Q: A histidine flanked by greasy side chains marks the site on this target, the PTS EIIA type-2 domain of the multiphosphoryl transfer protein from Xanthomonas campestris pv. campestris.

Target: APVTPDLVRLRATARDKDDAIAQAAQLLVAAGCVAPGYDASMRRREGLANTFLGHGLAIPHGVGEDRHLVRRDGIAVLQLPEGVEWNPGQTTRLVVGIAAQSDTHITLLRRLTRLIQDPAQLEALFTTDDPAVIVAALTGD

Starting antibody Fv: VH: QITLKESGPTLVKPTQTLTLTCTFSGFPLILGVIFISWIRQPPGKALEWLALINGADQKANNPSLKSRLTVTKDTSKNQVVLTMTNMDPVDTATYYCARSDDFIPFGYWGQGTLVTVSS VL: DIQMTQSPSSLSTSVGDRVTITCRASQGLYGLLAWYQQKPGKAPKLLIYEASSLQSGVASRFSGSGSGTDFTFTISSLQPEDVATYFCQQGAKLPWTFGQGTKLEIK

Structure prediction before any mutation:
Amino acid sequence: APVTPDLVRLRATARDKDDAIAQAAQLLVAAGCVAPGYDASMRRREGLANTFLGHGLAIPHGVGEDRHLVRRDGIAVLQLPEGVEWNPGQTTRLVVGIAAQSDTHITLLRRLTRLIQDPAQLEALFTTDDPAVIVAALTGD
Amino acid sequence: QITLKESGPTLVKPTQTLTLTCTFSGFPLILGVIFISWIRQPPGKALEWLALINGADQKANNPSLKSRLTVTKDTSKNQVVLTMTNMDPVDTATYYCARSDDFIPFGYWGQGTLVTVSS
Amino acid sequence: DIQMTQSPSSLSTSVGDRVTITCRASQGLYGLLAWYQQKPGKAPKLLIYEASSLQSGVASRFSGSGSGTDFTFTISSLQPEDVATYFCQQGAKLPWTFGQGTKLEIK
Repeated sequence: APVTPDLVRLRATARDKDDAIAQAAQLLVAAGCVAPGYDASMRRREGLANTFLGHGLAIPHGVGEDRHLVRRDGIAVLQLPEGVEWNPGQTTRLVVGIAAQSDTHITLLRRLTRLIQDPAQLEALFTTDDPAVIVAALTGD
Repeated sequence: QITLKESGPTLVKPTQTLTLTCTFSGFPLILGVIFISWIRQPPGKALEWLALINGADQKANNPSLKSRLTVTKDTSKNQVVLTMTNMDPVDTATYYCARSDDFIPFGYWGQGTLVTVSS
Repeated sequence: DIQMTQSPSSLSTSVGDRVTITCRASQGLYGLLAWYQQKPGKAPKLLIYEASSLQSGVASRFSGSGSGTDFTFTISSLQPEDVATYFCQQGAKLPWTFGQGTKLEIK
């Protein structure tokens, strides 16, 4: 599965957007999903068009020409209870970093659409101390 | 089953304001990485991107037309509206709305509507 | 604005032939380059995204390659239904821009 408990970091803090992206990339590297240096690709992609979804969520991911750095599909999740400013006036509380060689993003976007339409479930993701809650929300049918 | 459809006038006089509506189905426009764009194509010419709006209500207009374009959305009706002021015969084109996301560019297009600008 | 220069502007060839169309950008695209097919009176159809990824439902005879500023679109064996105009589009920097198109015909 593209999301596993070792890809989830709960109760993290980030100094800024770039730090949040770096932490998500570190999870992907540590799990063997991407080669080192993927964080630079994610930051570059964020600079081209930011990945803020609204509702406290962002989905940083790499540029297409760095696809060779992806070793297998993976979704890293960084829970930021105190949030981090993603854009002026826009705070991210859950960073969902994506490394994909396939159409993993299609399913993920469908799941995230359902989550933002269920505020109680979304709030549970921002506050849970159990990584399995996050894994289930992003991979459950 | 994602679909998009353009509606609005097909004939506009010079100096008038054009209003086009894109009605879409199969998805709600509520994520910031999902975009609806307006794109036009003059007869026999290249496509020109005009404007976009996303699910987080972020907008952008082509700088060459910036002061003439307004894009808005009505999430409850699944509609995006383009307003283009001061129409001129050179603006005669087929106007499309199209959906893209952060991963896949224009994967879904409306059928297009030809707008003719003539006196 | 990123300028997209497409070559050739038109091409006439035979069923079964290999077709190659190129697209050059005025600056690096980081692989954010798409290819579309457009038949007369119809909306464009996405064939290739991110330079080389085949869109779902698109025939495998279509492919794309390239990086940086130089990109190539290939039809491995031309079929009668492939008569259309083909064009590239960059997604790296707003305003998004399109190539002028290559009109493909069969002799």

How should I read the rounds?

A: Structures and outcomes alike are computed predictions, not laboratory measurements. Numbering is sequential along each chain. Binder residues carry VH or VL; all others are the target's.

Q: VH Gln58 grazes Gln90. Would VH Gln58Glu be an upgrade for binding?

A: Yes, a slight predicted upgrade, and it becomes the baseline. The glutamate hydrogen-bonds to Gln90, perhaps a small help, though VH Phe103 loses contact with Leu109.

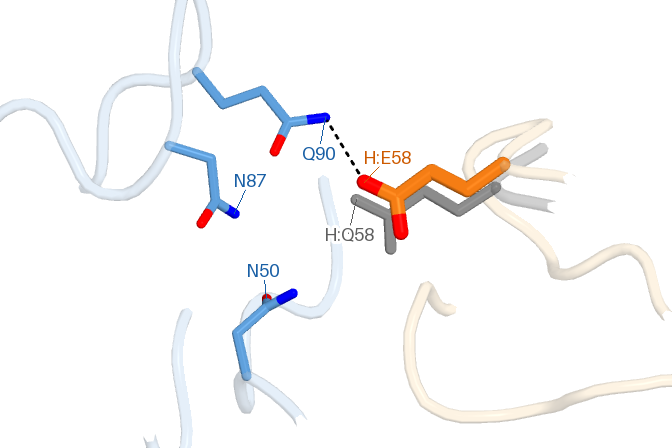
VH Gln58Glu near Gln90, with the old side chain gray, the new orange and target residues blue. These views use one predicted model apiece and draw its polar contacts as dashes; the description keeps to bonds found in a majority of the models.

Q: VH Asp102 salt-bridges Arg45 and hydrogen-bonds to His61. What does VH Glu58Gln + VH Asp102Val do to the interaction?

A: It tightens slightly in the prediction, and both edits carry forward. The Gln90 bond goes and VH Phe103 regains Leu109. Valine keeps a backbone hydrogen bond to Arg45 and rests against His61. As it is the only difference from the start, nonpolar packing apparently serves here better than charge.

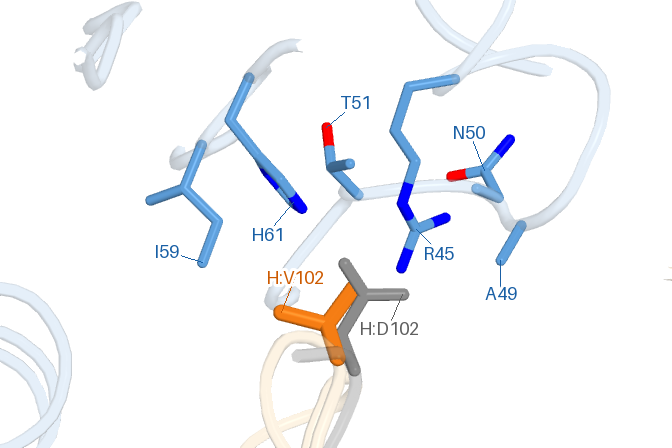
VH Asp102Val near Arg45 and His61.

Q: VH Phe103, in CDR-H3, nestles among Ile59, His61, Ile98, His105 and Leu109; framework VL Tyr49 brushes Asp103 and His105. Gain, loss or no change with VH Phe103Ser + VL Tyr49Asn?

A: A large predicted loss, with no reliable placement on the target. Serine probably leaves that pocket empty, though either edit could contribute.

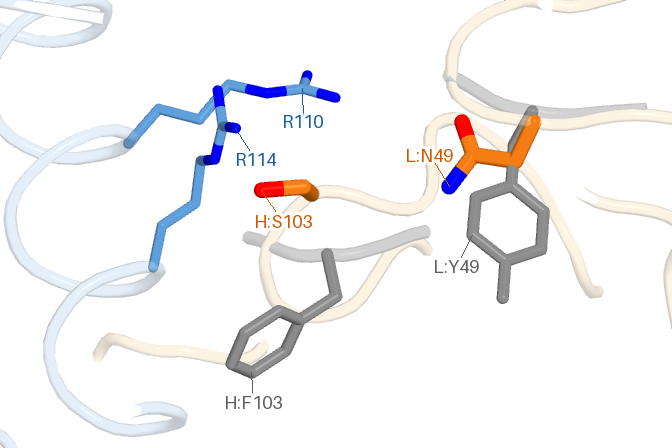
VH Phe103Ser + VL Tyr49Asn with Arg110 and Arg114, the old binder overlaid on the new pose.

Q: Is VH Phe103Leu alone, in that same pocket, a stronger binder than the baseline?

A: No, it is predicted to be far weaker, and its pose is uncertain. Hydrophobicity seems insufficient without the ring's size and flat shape.

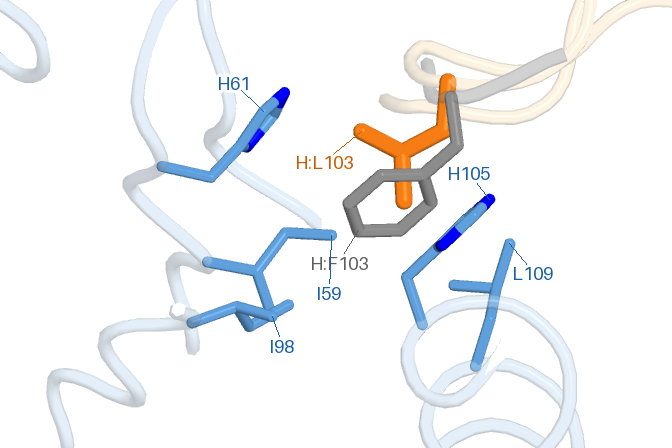
VH Phe103Leu among Ile59, His61, Ile98, His105 and Leu109.

Q: VH Ile30 lies against Thr113 and Gln117, and VH Asp101 against Leu109. What would VH Ile30Arg + VH Asp101Tyr mean for engagement?

A: Much weaker engagement is expected. No dependable pose emerges; either larger side chain might crowd this helix.

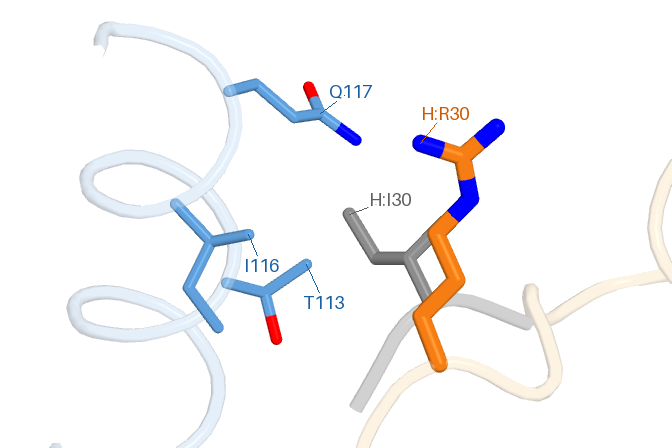
VH Ile30Arg near Thr113, Ile116 and Gln117.

Q: Up, down or flat for VH Val102Trp + VH Phe103Gln, replacing two residues that touch His61?

A: Predicted binding is far down, with no settled pose. A polar glutamine probably suits the pocket poorly, and tryptophan's share is unknown.

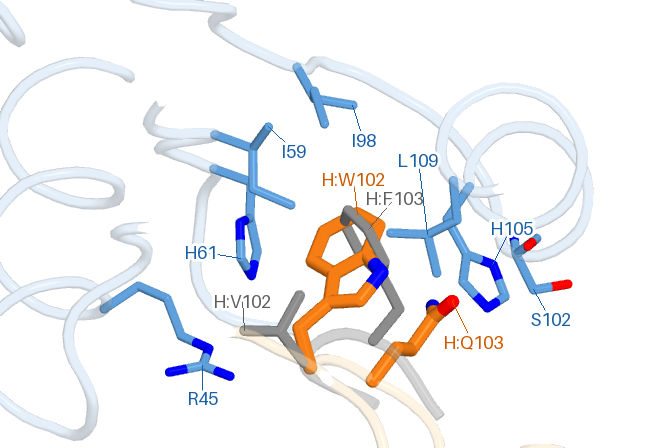
VH Val102Trp + VH Phe103Gln near Arg45 and His61.

Q: VH Ala56, in CDR-H2, makes no lasting contact, while VL Leu32 touches Leu48. Would VH Ala56Leu + VL Leu32Asp be an upgrade?

A: Yes, a large predicted upgrade, and the pair joins the baseline. VH Leu56 reaches Phe52 and Gly54, while VL Asp32 has no stable partner. The new hydrophobic contact is a plausible cause, but neither edit is tested alone.

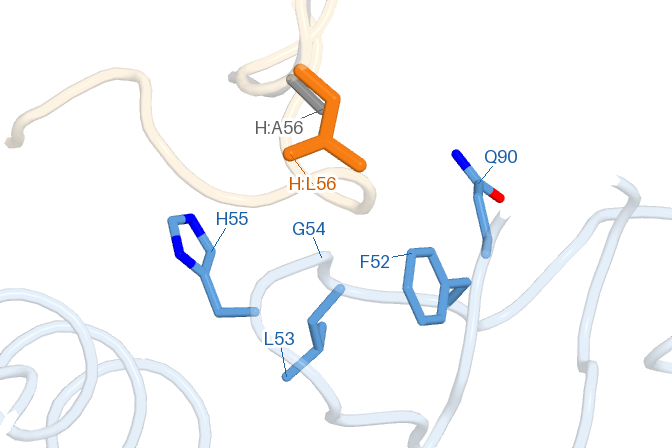
VH Ala56Leu near Phe52 and Gly54.

Q: VH Gln58 still grazes Gln90, and VH Ala60 has no regular contact. What does VH Gln58Glu + VH Ala60Ser do?

A: Nothing notable; the modelled interaction holds and the baseline stays. The Gln90 bond returns and VL Glu50 bonds to Gly64's backbone. Losing its Arg67 salt bridge, plus VL hydrogen bonds to Glu65, may offset that. The serine finds no partner.

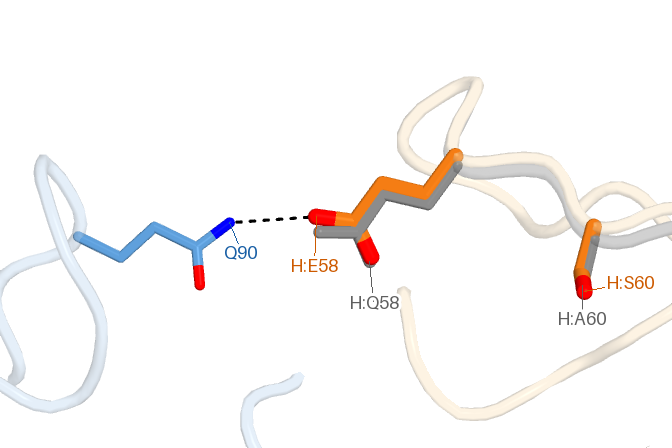
VH Gln58Glu + VH Ala60Ser with Gln90.

Q: Say we engineer VH Gln58Glu + VH Asp101Thr, beside Gln90 and Leu109 respectively. Gain, loss or no change?

A: No real change is predicted. Threonine keeps the Leu109 contact and VL Tyr49 bonds to Ser102. Bonds to Gln90 and Gly64 again replace others to Glu65 and Arg67, apparently an even trade.

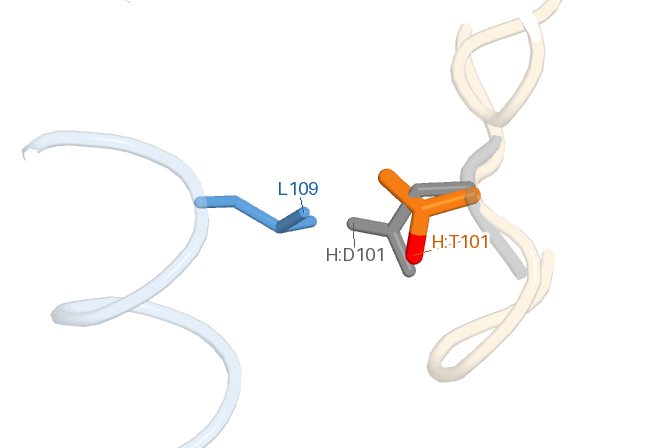
VH Asp101Thr beside Leu109.

Q: VH Phe35 has no consistent contact. Is VH Phe35Tyr + VH Gln58Glu stronger than the baseline?

A: No, it is computed as equivalent. Tyrosine only skims Asn50. New bonds to Gln90, Arg44 and Gly64 seem to balance lost contacts with Ile106, Glu65 and Arg67.

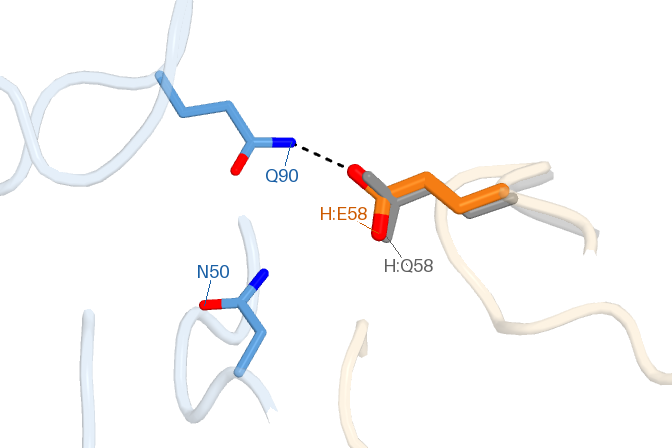
VH Gln58Glu with Asn50 and Gln90.

Q: Predict the consequence of VH Asp101Thr alone, against Leu109.

A: Probably no change in modelled engagement, so aspartate stays. Threonine touches Leu109 too, suggesting the charge is dispensable.

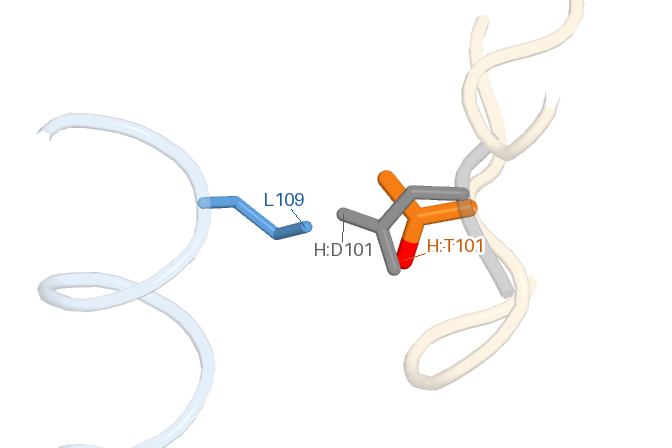
VH Asp101Thr with Leu109.

Q: VH Leu56 covers Phe52 and Gly54, and VL Leu29 brushes Glu65. Up, down or flat for VH Leu56Ala + VL Leu29Ile?

A: Sharply down in the prediction, without a trustworthy pose. That fits a role for VH Leu56, although the VL edit may also hurt.

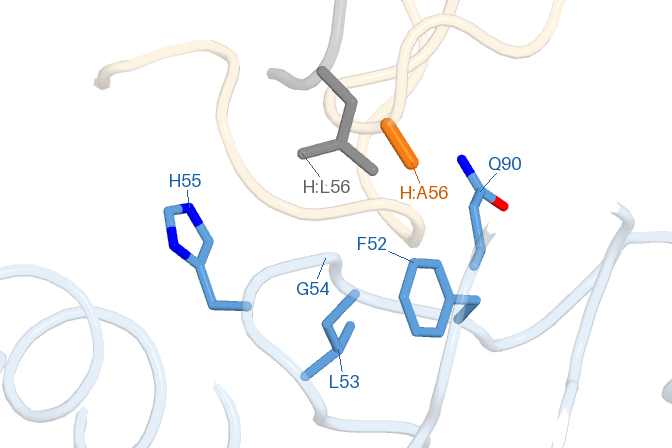
VH Leu56Ala near Phe52 and Gly54.

Q: VH Phe103 occupies its pocket and VH Ile104 touches Ile106. Would VH Phe103Tyr + VH Ile104Met be an upgrade?

A: No, a large predicted downgrade. Methionine retains Ile106, while tyrosine keeps His61, Ile98 and His105 but loses Ile59 and Leu109. Its hydroxyl may shift the ring, though methionine could share the blame.

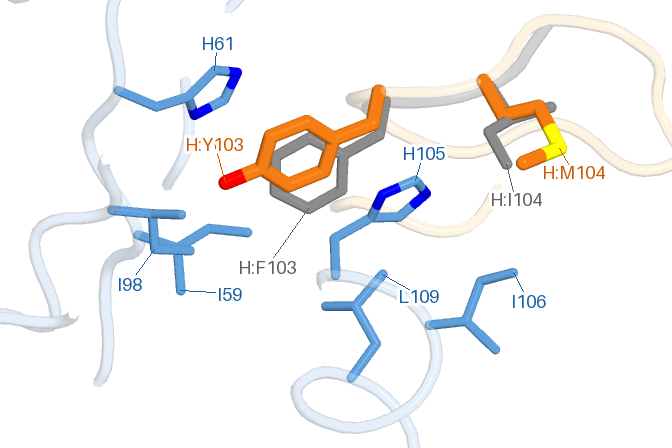
VH Phe103Tyr + VH Ile104Met near Ile59, His61, Ile106 and Leu109.

Q: In CDR-H1, VH Leu31 contacts Leu53 and Ile116, and VH Gly32 bonds backbone to backbone with Leu53. What does VH Leu31Met + VH Gly32Leu do?

A: It greatly loosens the predicted interaction, leaving the pose unresolved. Such close backbone pairing may leave no room for a side chain.

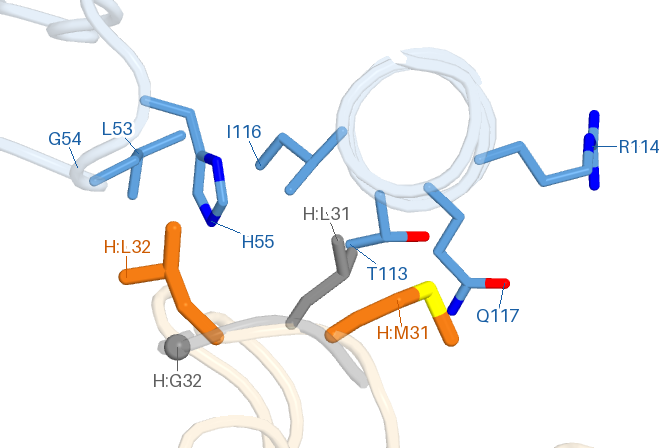
VH Leu31Met + VH Gly32Leu with Leu53 and Ile116, the old binder overlaid on the new pose.

Q: VH Ile30 touches Thr113 and Gln117, and its backbone bonds to His55. Gain, loss or no change with VH Ile30Ser + VH Gly32Ser?

A: A large predicted loss. VH Ser30 scarcely reaches the helix. VH Ser32 bonds to Phe52's backbone and touches Leu53 without the backbone pairing. VH Val33 loses Thr51, and VH Leu56 loses both partners, suggesting the loops shift.

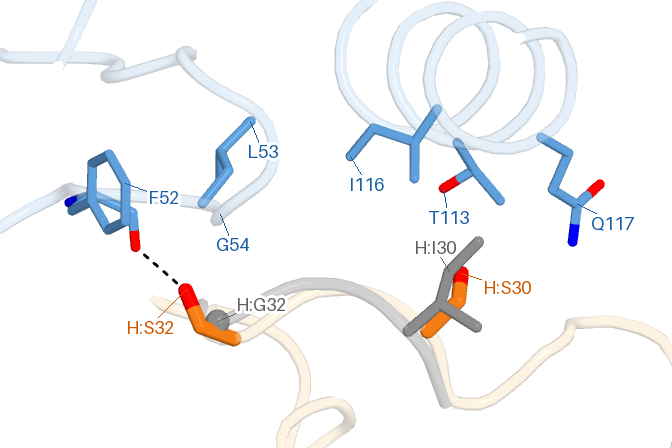
VH Ile30Ser + VH Gly32Ser near Phe52, Leu53 and Thr113.

Q: VL Tyr30 lies on Arg44, Leu48 and Val63, pairing its backbone with Gly64 and Glu65. Changing it along with the pocket residue, is VH Phe103Glu + VL Tyr30Asn stronger?

A: No, far weaker by prediction, with no credible pose. Burying a charge is probably costly, but two aromatic rings disappear together.

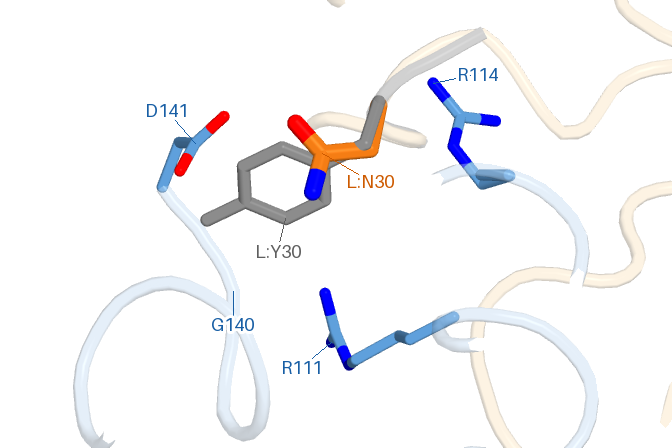
VL Tyr30Asn with Arg111 and Arg114, the old binder overlaid on the new pose.

Q: VH Gly32 pairs with Leu53, and VL Ala92 grazes Leu48. What do you predict for VH Gly32Gln + VL Ala92Leu?

A: Much weaker engagement is expected, and the placement is unreliable. This again suggests glycine matters, although it never changes alone.

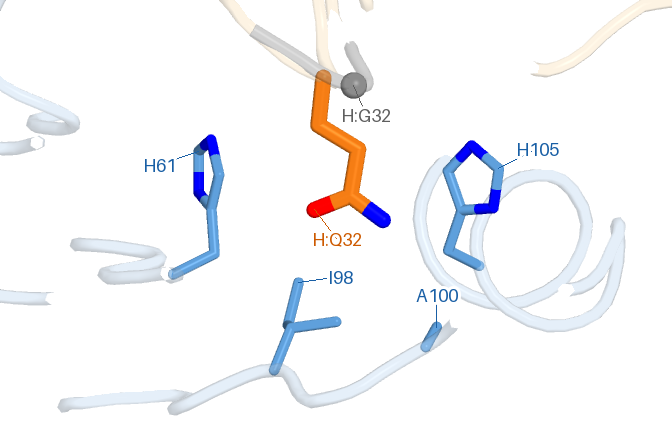
VH Gly32Gln with His61 and His105, the old binder overlaid on the new pose.

Q: VH Gln58 skims Gln90, and VL Ser52 hydrogen-bonds to Arg67. Up, down or flat for VH Gln58Tyr + VL Ser52Asn?

A: Flat, as modelled. Asparagine keeps the Arg67 bond and tyrosine finds no steady partner. VL Tyr49 gains a bond to Asp103 while some VH contacts with Ile106, Leu109 and Ile116 lapse; these changes do not clearly explain the tie.

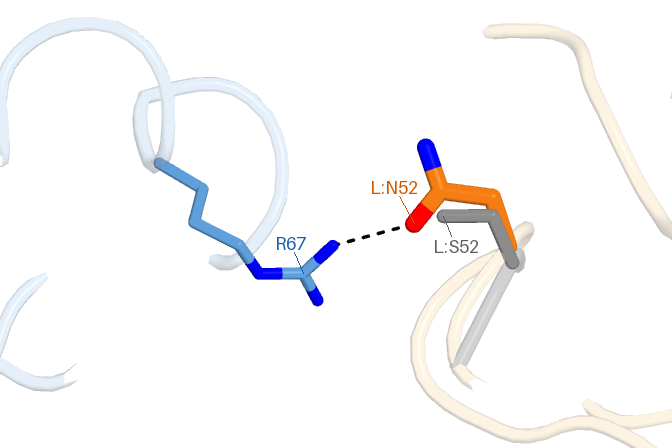
VL Ser52Asn beside Arg67.

Q: Which design comes out best?

A: The one carrying VH Ala56Leu + VH Asp102Val + VL Leu32Asp, predicted to bind far better than the start, with a confidently modelled interface.

Its sequence: VH: QITLKESGPTLVKPTQTLTLTCTFSGFPLILGVIFISWIRQPPGKALEWLALINGLDQKANNPSLKSRLTVTKDTSKNQVVLTMTNMDPVDTATYYCARSDVFIPFGYWGQGTLVTVSS VL: DIQMTQSPSSLSTSVGDRVTITCRASQGLYGDLAWYQQKPGKAPKLLIYEASSLQSGVASRFSGSGSGTDFTFTISSLQPEDVATYFCQQGAKLPWTFGQGTKLEIK

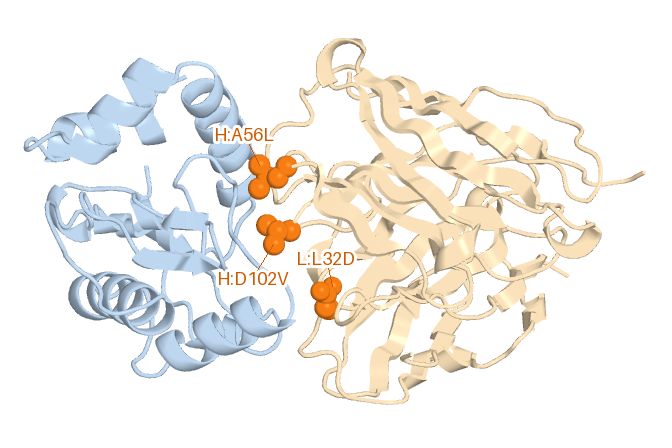
The final complex, target pale blue and binder pale orange, with changed side chains as orange spheres.

Q: What does this target want from a binder?

A: The predictions favor VH Phe103 in the pocket beside His61, a compact nonpolar VH Val102 next door, and probably a hydrophobic VH Leu56 against Phe52. On evidence from paired edits, they also favor keeping VH Gly32 for backbone pairing with Leu53, aliphatic VH Ile30 and VH Leu31 along the helix, and aromatic VL Tyr30 over Leu48.

They tolerate variation at VH Gln58 and threonine in place of VH Asp101, with little to gain. They argue against giving VH Gly32 a side chain or replacing VH Phe103, even with leucine.